The starting design is a 72-residue minibinder aimed at the acyl-CoA thioester hydrolase YbgC.

Target sequence: MFSWPIRVYYEDTDAGGVVYHGQYLAFLERARTEMLRERGFHQQRLLEEQLGFVVRKLTIDYHHPARLDDLLEVRSEITDIRRASLTFTQTLMHKNGTLLCRAEVLVACVNISLMKPVALPESIVAEFKQ

Starting binder sequence: DREYEYRQTRRFRIGDRDFVLRATIVYREDDDGHARLTITFDFYDDNGNRFYPPELYRPLEFDVYAFLFALR

Predicted structure:
Amino acid sequence: MFSWPIRVYYEDTDAGGVVYHGQYLAFLERARTEMLRERGFHQQRLLEEQLGFVVRKLTIDYHHPARLDDLLEVRSEITDIRRASLTFTQTLMHKNGTLLCRAEVLVACVNISLMKPVALPESIVAEFKQ
Amino acid sequence: DREYEYRQTRRFRIGDRDFVLRATIVYREDDDGHARLTITFDFYDDNGNRFYPPELYRPLEFDVYAFLFALR
């Protein structure tokens, strides 16, 4: 289980200090990026190799709002690995233990030049296959 | 208690071929204040074959984010 901290800033919130529904997607995306980076899969390097990860489907269940200056934790794991796609299961937790939201994110591995799905690099599959 | 469905379709031309990029957003909020958001991105060429043109994601992704901010 990978964990990434998030601090809620003014830019993340409306005038009442409540995080925008859309901003949660950014928190989750950052955590996915850092999860891959921790295992050596830097986004810039993958892009230089003409590989990209694009979201095909995302489902978020919102339970409690996050607010300005909250300290949050995104917990991420890869729960399904297909030939050309990954499924991430992610939870956003307040530091006090409250579940704020839960998401399932299906991403496709694509060749940017061909604009078509391609198989995941074997190194990624081996790293996250359990 | 709110329920929304938003669908945006963009047509693009690259060379002599047409492409369709579709985003579908379904948002539901129950009486307890819990909500579910589902976003699906679909991409097709003019023959109906699925493809992924990353350069075309940004405009549609931006429209999706603008819609999500309007919910608040």
């Amino acid at each position: 289980m990978f964990s990434w901290p998030i601090r809620v800033y003014y830019e993340d919130t409306d005038a009442g200090g409540v995080v925008y529904h859309g901003q949660y997607l950014a928190f989750l995306e950052r955590a996915r990026t850092e999860m891959l980076r921790e295992r050596g899969f830097h986004q810039q390097r993958l892009l230089e190799e003409q590989l990209g990860f694009v979201v095909r489907k995302l489902t978020i269940d919102y339970h409690h709002p996050a607010r300005l200056d909250d300290l949050l934790e995104v917990r991420s794991e890869i729960t399904d690995i297909r030939r050309a796609s990954l499924t991430f299961t992610q939870t956003l937790m307040h530091k006090n233990g409250t579940l704020l939201c839960r998401a399932e994110v299906l991403v496709a591995c694509v060749n940017i030049s061909l604009m078509k799905p391609v198989a995941l690099p074997e190194s990624i599959v081996a790293e996250f296959k359990q | 208690d709110r329920e929304y469905e938003y669908r945006q379709t963009r047509r693009f031309r690259i060379g002599d071929r047409d492409f369709v990029l579709r985003a579908t957003i379904v948002y539901r909020e129950d009486d307890d204040g819990h909500a579910r958001l589902t976003i699906t991105f679909d991409f097709y060429d003019d023959n109906g074959n699925r493809f992924y043109p990353p350069e075309l994601y940004r405009p549609l992704e931006f429209d999706v984010y603008a819609f999500l901010f309007a919910l608040r």

All structures and binding changes described here are computed predictions, not experimental observations.

The binder's third strand pairs with a target strand: A35, L37, I39 and F41 form backbone hydrogen bonds with target Y62, I60, L58 and R56, respectively. A binder loop carrying Y52 lies against target V54, V110, M115 and P117. The binder's helix rests on target Y20, G22 and L25, and its terminal R72 reaches target D14.

Edits are always to the binder. Each design is made from, and compared with, the best one so far, called the reference.

## Design 1

Problem: P59, in the binder's helix, has no lasting target contact. Does the binder bind the target better with P to L at position 59?

Solution: Yes, it is predicted to bind better, and this becomes the reference. L59 also stays clear of the target, while binder R72 gains a backbone hydrogen bond to target H21. Proline cannot donate a helical hydrogen bond, so leucine may help by steadying the helix.

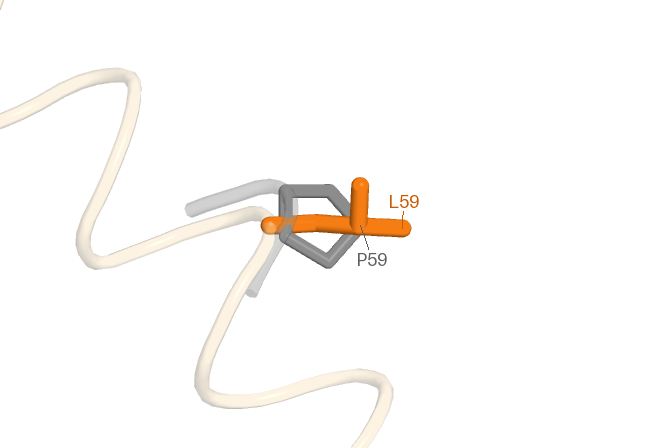
P to L at position 59, with the old side chain gray and the new one orange; target residues, blue in close-ups, are too distant to appear. These views use one predicted model apiece and draw its polar contacts as dashes; the text counts only contacts that most of the models share.

## Design 2

Problem: Binder R58, in the helix, forms a salt bridge with target E29. What happens to binding if we go with R to D at position 58?

Solution: Predicted binding gets weaker, so R58 stays. D58 finds no stable partner, probably because a short, negative side chain cannot pair with a glutamate.

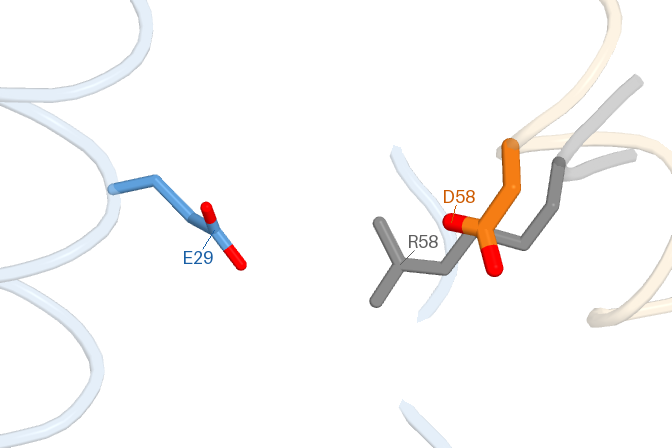
R to D at position 58, beside target E29.

## Design 3

Problem: Binder A35 and I39 pair with target Y62 and L58, and loop residue F51 touches target M115. State how A to E at position 35, I to Y at 39 and F to M at 51 alter the interaction.

Solution: The modelled interaction is diminished, and the edits are dropped. E35 adds a hydrogen bond to target H21, Y39 meets target L25 and L58, and M51 keeps the loop contact. However, the binder shifts and its helix loses packing against target Y20, G22 and L25. Extra bulk on the strand may push the helix away.

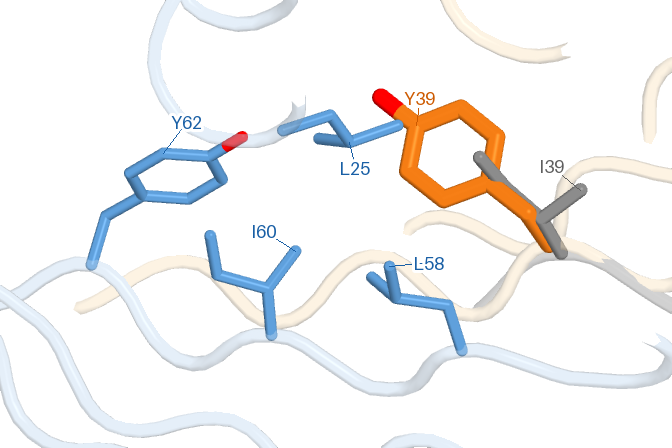
I to Y at position 39, with target L25, L58, I60 and Y62.

## Design 4

Problem: Along the binder's pairing strand, A35 touches target Y62, R36 forms a salt bridge with target D61, and F41 rests on target V55. Is binding better with A to L at position 35, R to Y at 36 and F to I at 41?

Solution: No, it is predicted to be worse, and the reference stands. L35 reaches target H21, but Y36 merely leans on target D61, and I41 retains only its backbone bond. Binder R72 also loses its bridge to target D14. The lost charge pairing and aromatic packing plausibly outweigh the gains.

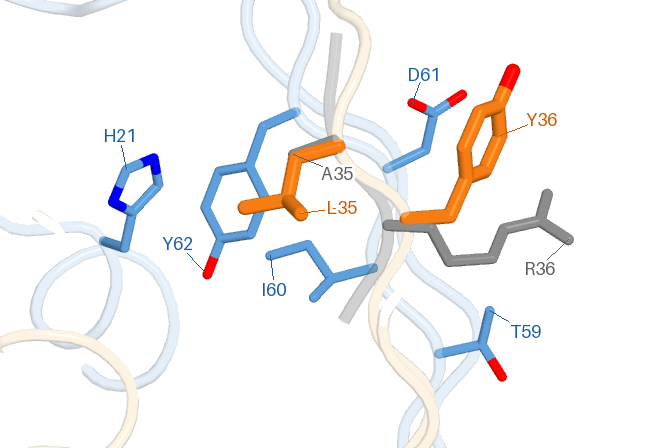
A to L at position 35 and R to Y at 36, with target H21, D61 and Y62.

## Design 5

Problem: Binder R36 bridges to target D61, I39 pairs with target L58, and helix residue F69 lies against target Y20. What happens with R to Q at position 36, I to G at 39 and F to N at 69?

Solution: Computed binding gets weaker, so none is kept. Q36 hydrogen-bonds to target D61, G39 stays paired, and N69 adds a bond to the backbone of target G22. Binder L37 leaves target Y62. Glycine may loosen the strand, and the missing salt bridge may also matter.

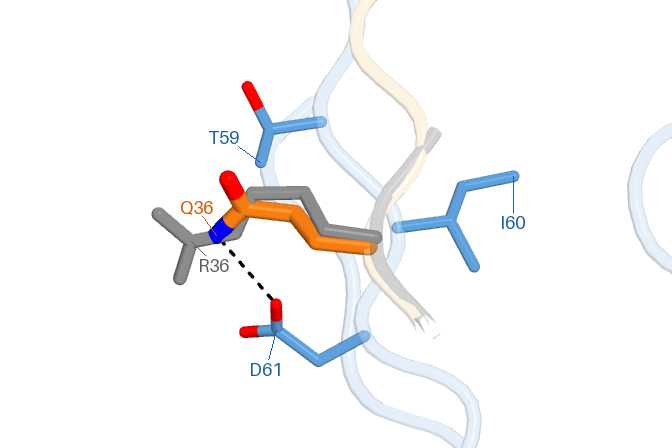
R to Q at position 36, with target T59, I60 and D61.

## Design 6

Problem: Binder Y52 nestles against target V54, R56, V110 and P117, with a backbone bond to target M115. State how Y to A at position 52 alters the interaction.

Solution: The predicted interaction is diminished, and the reference is unchanged. A52 only grazes target M115. In this version of the loop, a methyl group apparently cannot replace the ring's packing or hold the backbone bond in place.

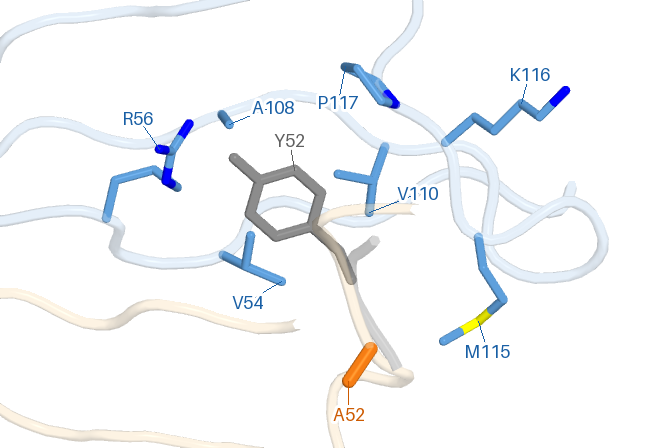
Y to A at position 52, with target V54, R56, V110, M115 and P117.

## Design 7

Problem: Binder R72 has a salt bridge to target D14 and a backbone hydrogen bond to target H21. Does the binder bind better with R to Q at position 72?

Solution: No, predicted binding is about the same, so R72 remains. Q72 hydrogen-bonds to target D14, H21 and the V19 backbone, and touches target Y20. These neutral contacts seem to offset the lost salt bridge.

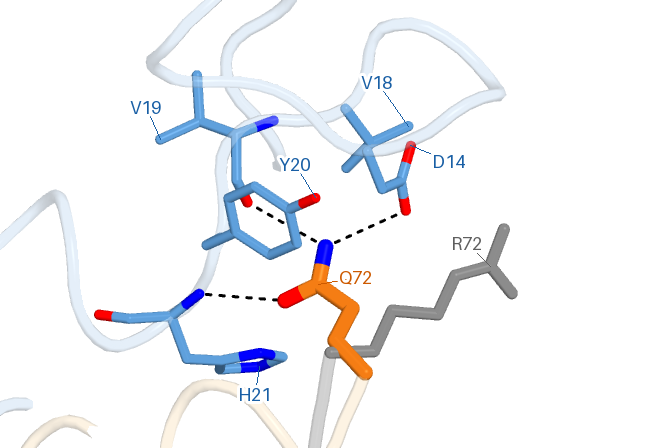
R to Q at position 72, with target D14, V19, Y20 and H21.

## Design 8

Problem: Binder Y52 covers the patch formed by target V54, R56, V110 and P117. What happens if we go with Y to L at position 52?

Solution: Modelled binding gets weaker, and the edit is set aside. L52 touches the same residues and keeps the backbone bond to target M115, although binder R72 loses its bond to target H21. The local contacts do not explain the drop; perhaps a flat ring fits more closely here.

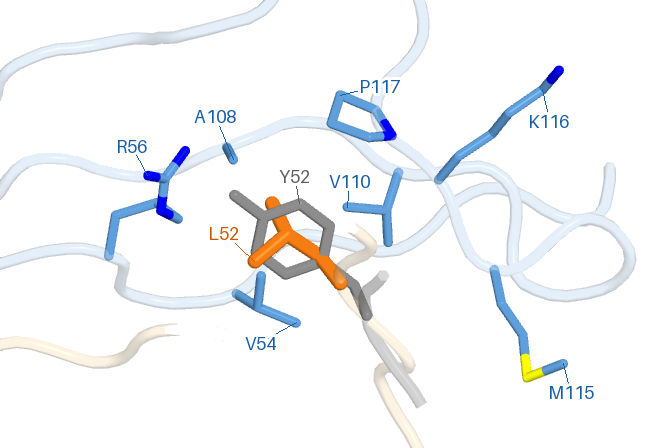
Y to L at position 52, with target V54, R56, V110 and P117.

## Design 9

Problem: Binder R50, on the fourth strand, lies near target R56, loop residue P53 brushes target M115, and F69 touches target Y20. State how R to E at position 50, P to S at 53 and F to R at 69 alter the interaction.

Solution: The computed interaction is enhanced, and all three edits enter the reference. E50 forms a salt bridge with target R56 and touches target P117. S53 remains peripheral, while R69 adds a hydrogen bond to target Y20. Turning repulsion into attraction at position 50 is a plausible contributor, though its effect is not isolated.

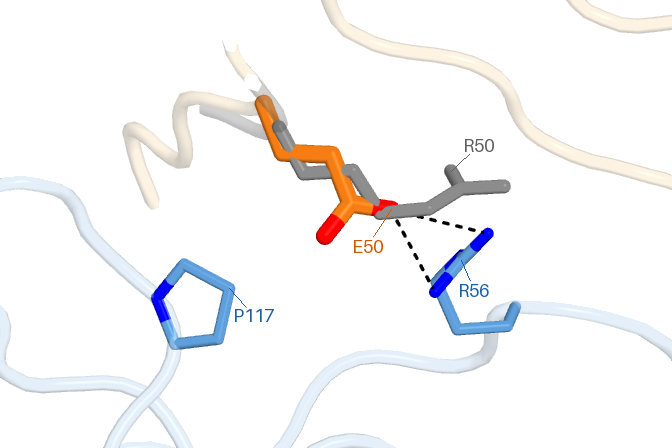
R to E at position 50, with target R56 and P117.

## Design 10

Problem: In the binder's helix, Y65 touches target L25, L68 touches target G22 and L25, and R69 hydrogen-bonds to target Y20. Is binding better with Y to K at position 65, L to V at 68 and R to I at 69?

Solution: No, the prediction is worse, and the reference holds. K65 still meets target L25, V68 exchanges that residue for target H21, and I69 touches target Y20 without a hydrogen bond. Binder Y27 and Y57 lose hydrogen bonds too. Valine and isoleucine suit helices less well, which may disturb the fit.

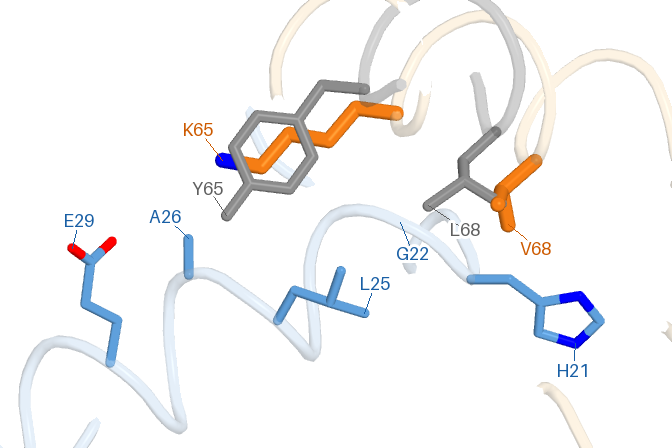
Y to K at position 65 and L to V at 68, with target H21, G22 and L25.

## Design 11

Problem: Binder L37 lies against target I60 and Y62, Y57 engages target V54 and V55, and L68 covers target G22 and L25. What happens with L to G at position 37, Y to L at 57 and L to Q at 68?

Solution: Predicted binding gets far weaker, and the edits are discarded. The binder cannot be placed reliably, so its new contacts are unknown. Removing leucines from both strand and helix may undermine the hydrophobic interface or the fold itself.

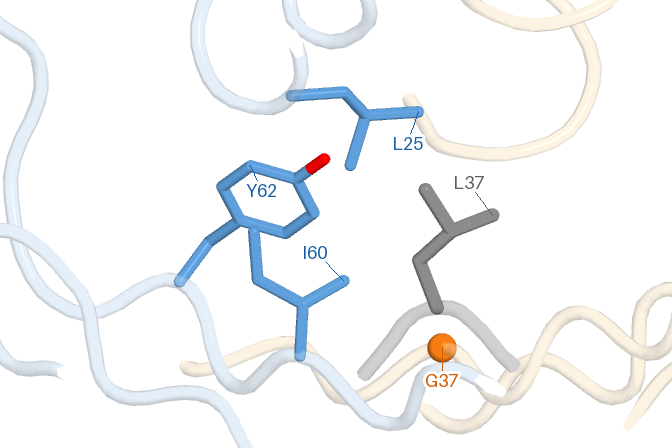
L to G at position 37, with target L25, I60 and Y62.

## Design 12

Problem: Binder Y52 covers the patch around target V110, Y65 touches target L25, and R72 bridges to target D14. State how Y to A at position 52, Y to D at 65 and R to Q at 72 alter the interaction.

Solution: The modelled interaction is diminished, so nothing carries forward. A52 retains target V110 and the backbone bond to target M115. D65 bonds to the backbone of target H21 and G22, while Q72 has no lasting partner. Reduced packing, the lost salt bridge and the cost of taking aspartate out of water could each contribute.

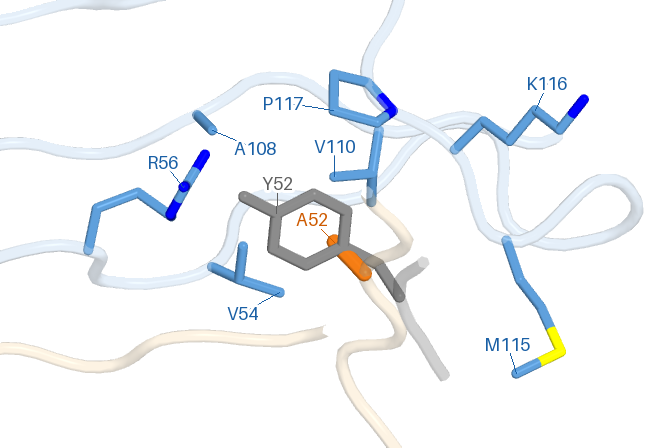
Y to A at position 52, with target V54, V110, M115 and P117.

## Design 13

Problem: Binder F51 touches target M115, Y57 engages target V54 and the V55 backbone, and R69 hydrogen-bonds to target Y20. Is binding better with F to Y at position 51, Y to Q at 57 and R to L at 69?

Solution: Yes, predicted binding is better, giving a new reference. Y51 reaches target K116 as well as M115, Q57 preserves the tyrosine's contacts, and L69 rests on target Y20. Binder F43 and S53 settle against target M115, and binder E50 gains a backbone bond to target K116. A snugger fit around this part of the target may explain the joint gain.

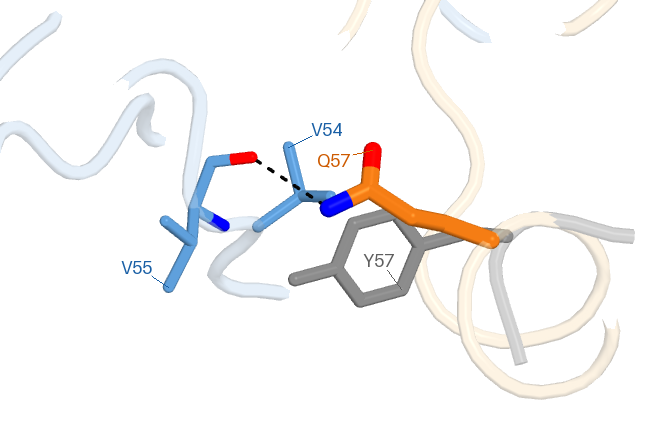
Y to Q at position 57, with target V54 and V55.

## Design 14

Problem: Binder R72 now leans on target D14 and Y20. What happens if we go with R to Q at position 72 in this setting?

Solution: Nothing really; computed binding is roughly unchanged, and R72 is retained. Q72 again hydrogen-bonds to target D14, V19 and H21. Bonds at a chain end may simply replace bonds to water, bringing little net benefit.

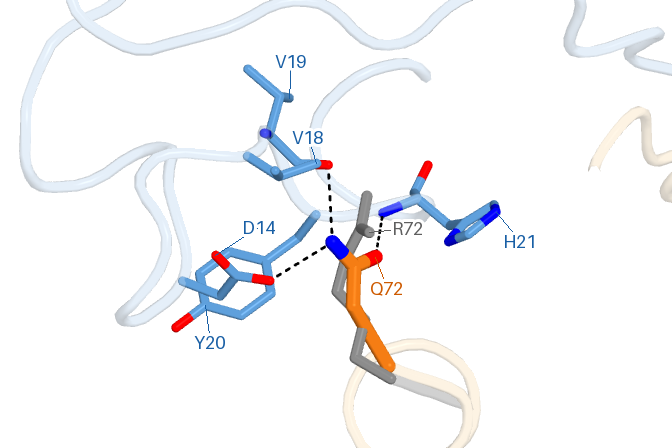
R to Q at position 72, near target D14, V19, Y20 and H21.

## Design 15

Problem: Binder F19, on the second strand, grazes target M115, and T38 skims target K57, L58 and T59. Binder P54 starts the helix against target G52, V54 and V110. State how F to Q at position 19, T to S at 38 and P to H at 54 alter the interaction.

Solution: The predicted interaction is greatly diminished, and the reference stays. Q19 loses touch, S38 remains marginal, and H54 keeps only target V54. Binder F43 leaves target M115, and binder E50 loses its bond to target K116. Histidine may fit poorly where compact proline sits, and the strand edits may also weaken the fold.

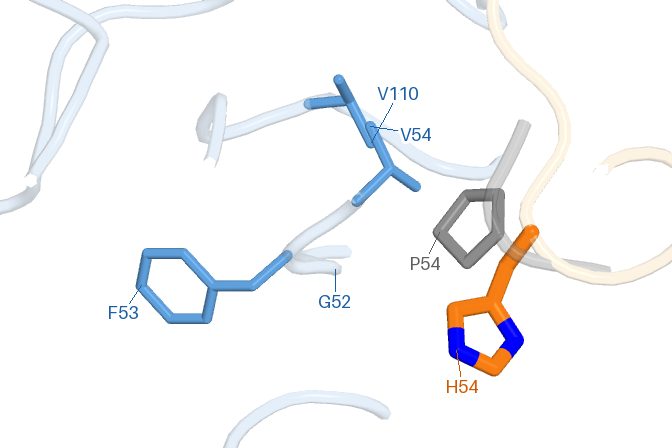
P to H at position 54, with target G52, F53, V54 and V110.

## Design 16

Problem: Binder Y6, on the first strand, has no regular target contact, F19 grazes target M115, and Y52 contacts target V54, R56, V110 and M115 through P117. Is binding better with Y to N at position 6, F to Y at 19 and Y to A at 52?

Solution: Yes, modelled binding is better, and this becomes the reference. Neither N6 nor Y19 engages the target, while A52 keeps only target V110 and the backbone bond to target M115. These contacts do not explain the gain. Alanine alone fares worse in design 6, so the accompanying edits or the since-altered neighbors may compensate.

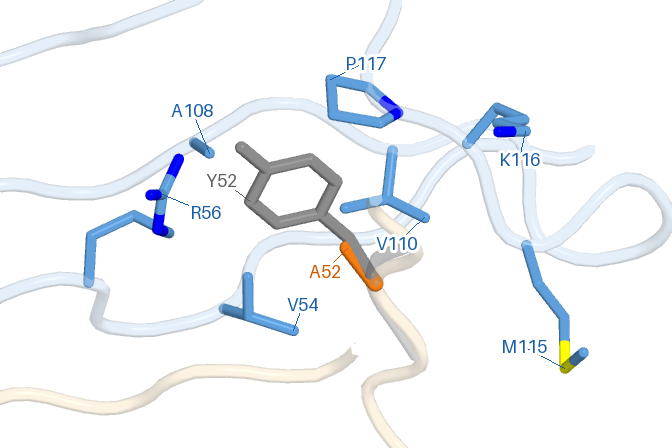
Y to A at position 52, with target R56, V110, M115 and K116.

## Design 17

Problem: Binder I39 pairs with target L58, F43 on the same strand touches target M115, and Y65 rests on target L25. What happens with I to S at position 39, F to Y at 43 and Y to F at 65?

Solution: Computed binding gets much weaker, so the edits are dropped. S39 stays paired, but Y43 leaves target M115 and only skims the target strand, while F65 moves to target Y20 and G22. Binder E50 and Y51 lose target K116. Added hydroxyls on the strand may disrupt hydrophobic packing that supports the loop.

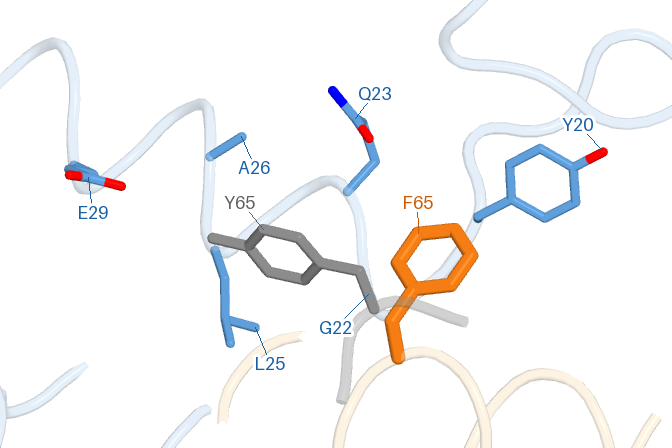
Y to F at position 65, with target Y20, G22 and L25.

## Design 18

Problem: Binder R36 and R58 form salt bridges with target D61 and E29, and binder L37 rests on target Y62. State how R to I at position 36, L to A at 37 and R to F at 58 alter the interaction.

Solution: The predicted interaction is sharply diminished, and none is kept. I36 merely touches target D61, A37 has only its backbone bond, and F58 finds no partner. Losing the salt bridges along with the leucine's packing probably accounts for the large drop.

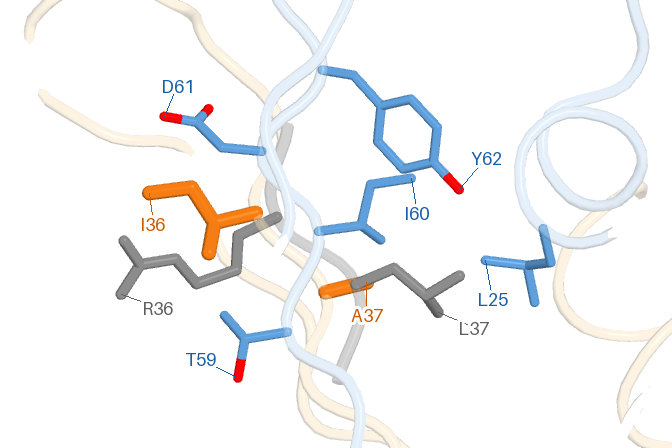
L to A at position 37 and R to I at 36, with target I60, D61 and Y62.

## Design 19

Problem: Binder L69 lies against target Y20. Does the binder bind better with L to R at position 69?

Solution: No, predicted binding is about the same, and L69 stays. R69 also rests on target Y20, while binder R72 loses target D14. Arginine's hydrocarbon stem can presumably stand in for leucine against the ring.

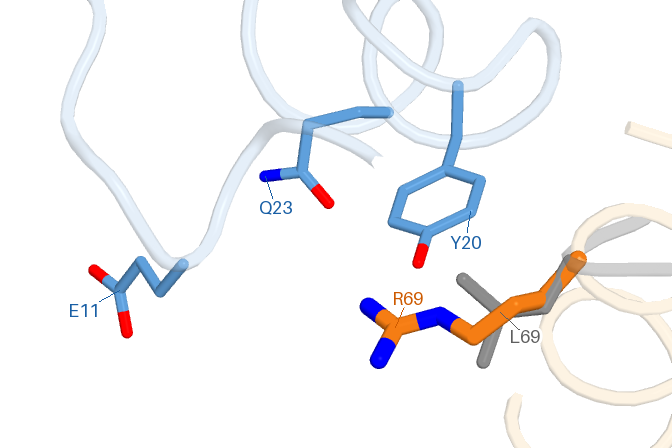
L to R at position 69, with target E11, Y20 and Q23.

## What the target wants

The best design overall is design 16, predicted to bind far better than the start. It carries N6, Y19, E50, Y51, A52, S53, Q57, L59 and L69.

Final binder sequence: DREYENRQTRRFRIGDRDYVLRATIVYREDDDGHARLTITFDFYDDNGNEYASPELQRLLEFDVYAFLLALR

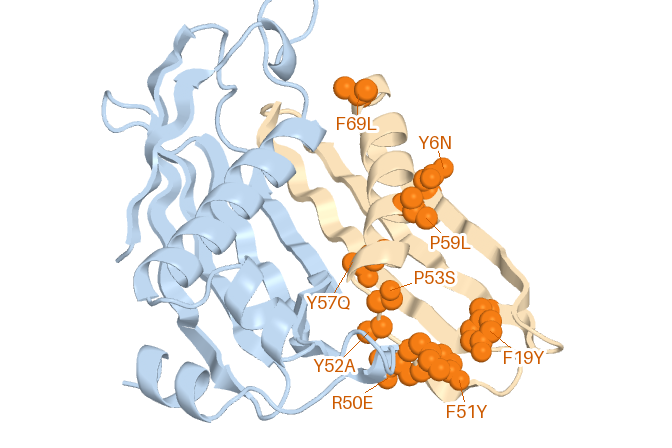
The final complex, with the target pale blue, the binder pale orange and side chains that differ from the start as orange spheres.

The predictions favor a binder strand paired with target R56 through Y62, with hydrophobic side chains at binder positions 37, 39, 41 and 43. They also favor complementary charges: binder R36 for target D61, binder R58 for target E29, and binder E50 for target R56. Of these, only R58 is tested alone.

Around target V54, V110, M115 and K116, the favored binder has an aromatic residue at 51, a backbone bond from 52 and a compact proline at 54. Whether 52 needs a ring appears to depend on the rest of the binder. The helix does best with leucine rather than proline at 59, and with Y65 and L68 covering target L25 and G22. Binder position 69 accepts leucine or arginine, and 72 accepts arginine or glutamine.

Mostly on the evidence of combined edits, the predictions disfavor glycine or other small residues at binder positions 37 and 39, extra bulk at 35, 39 or 54, and giving up hydrophobic packing or the salt bridges to target D61 and E29 for scattered new contacts.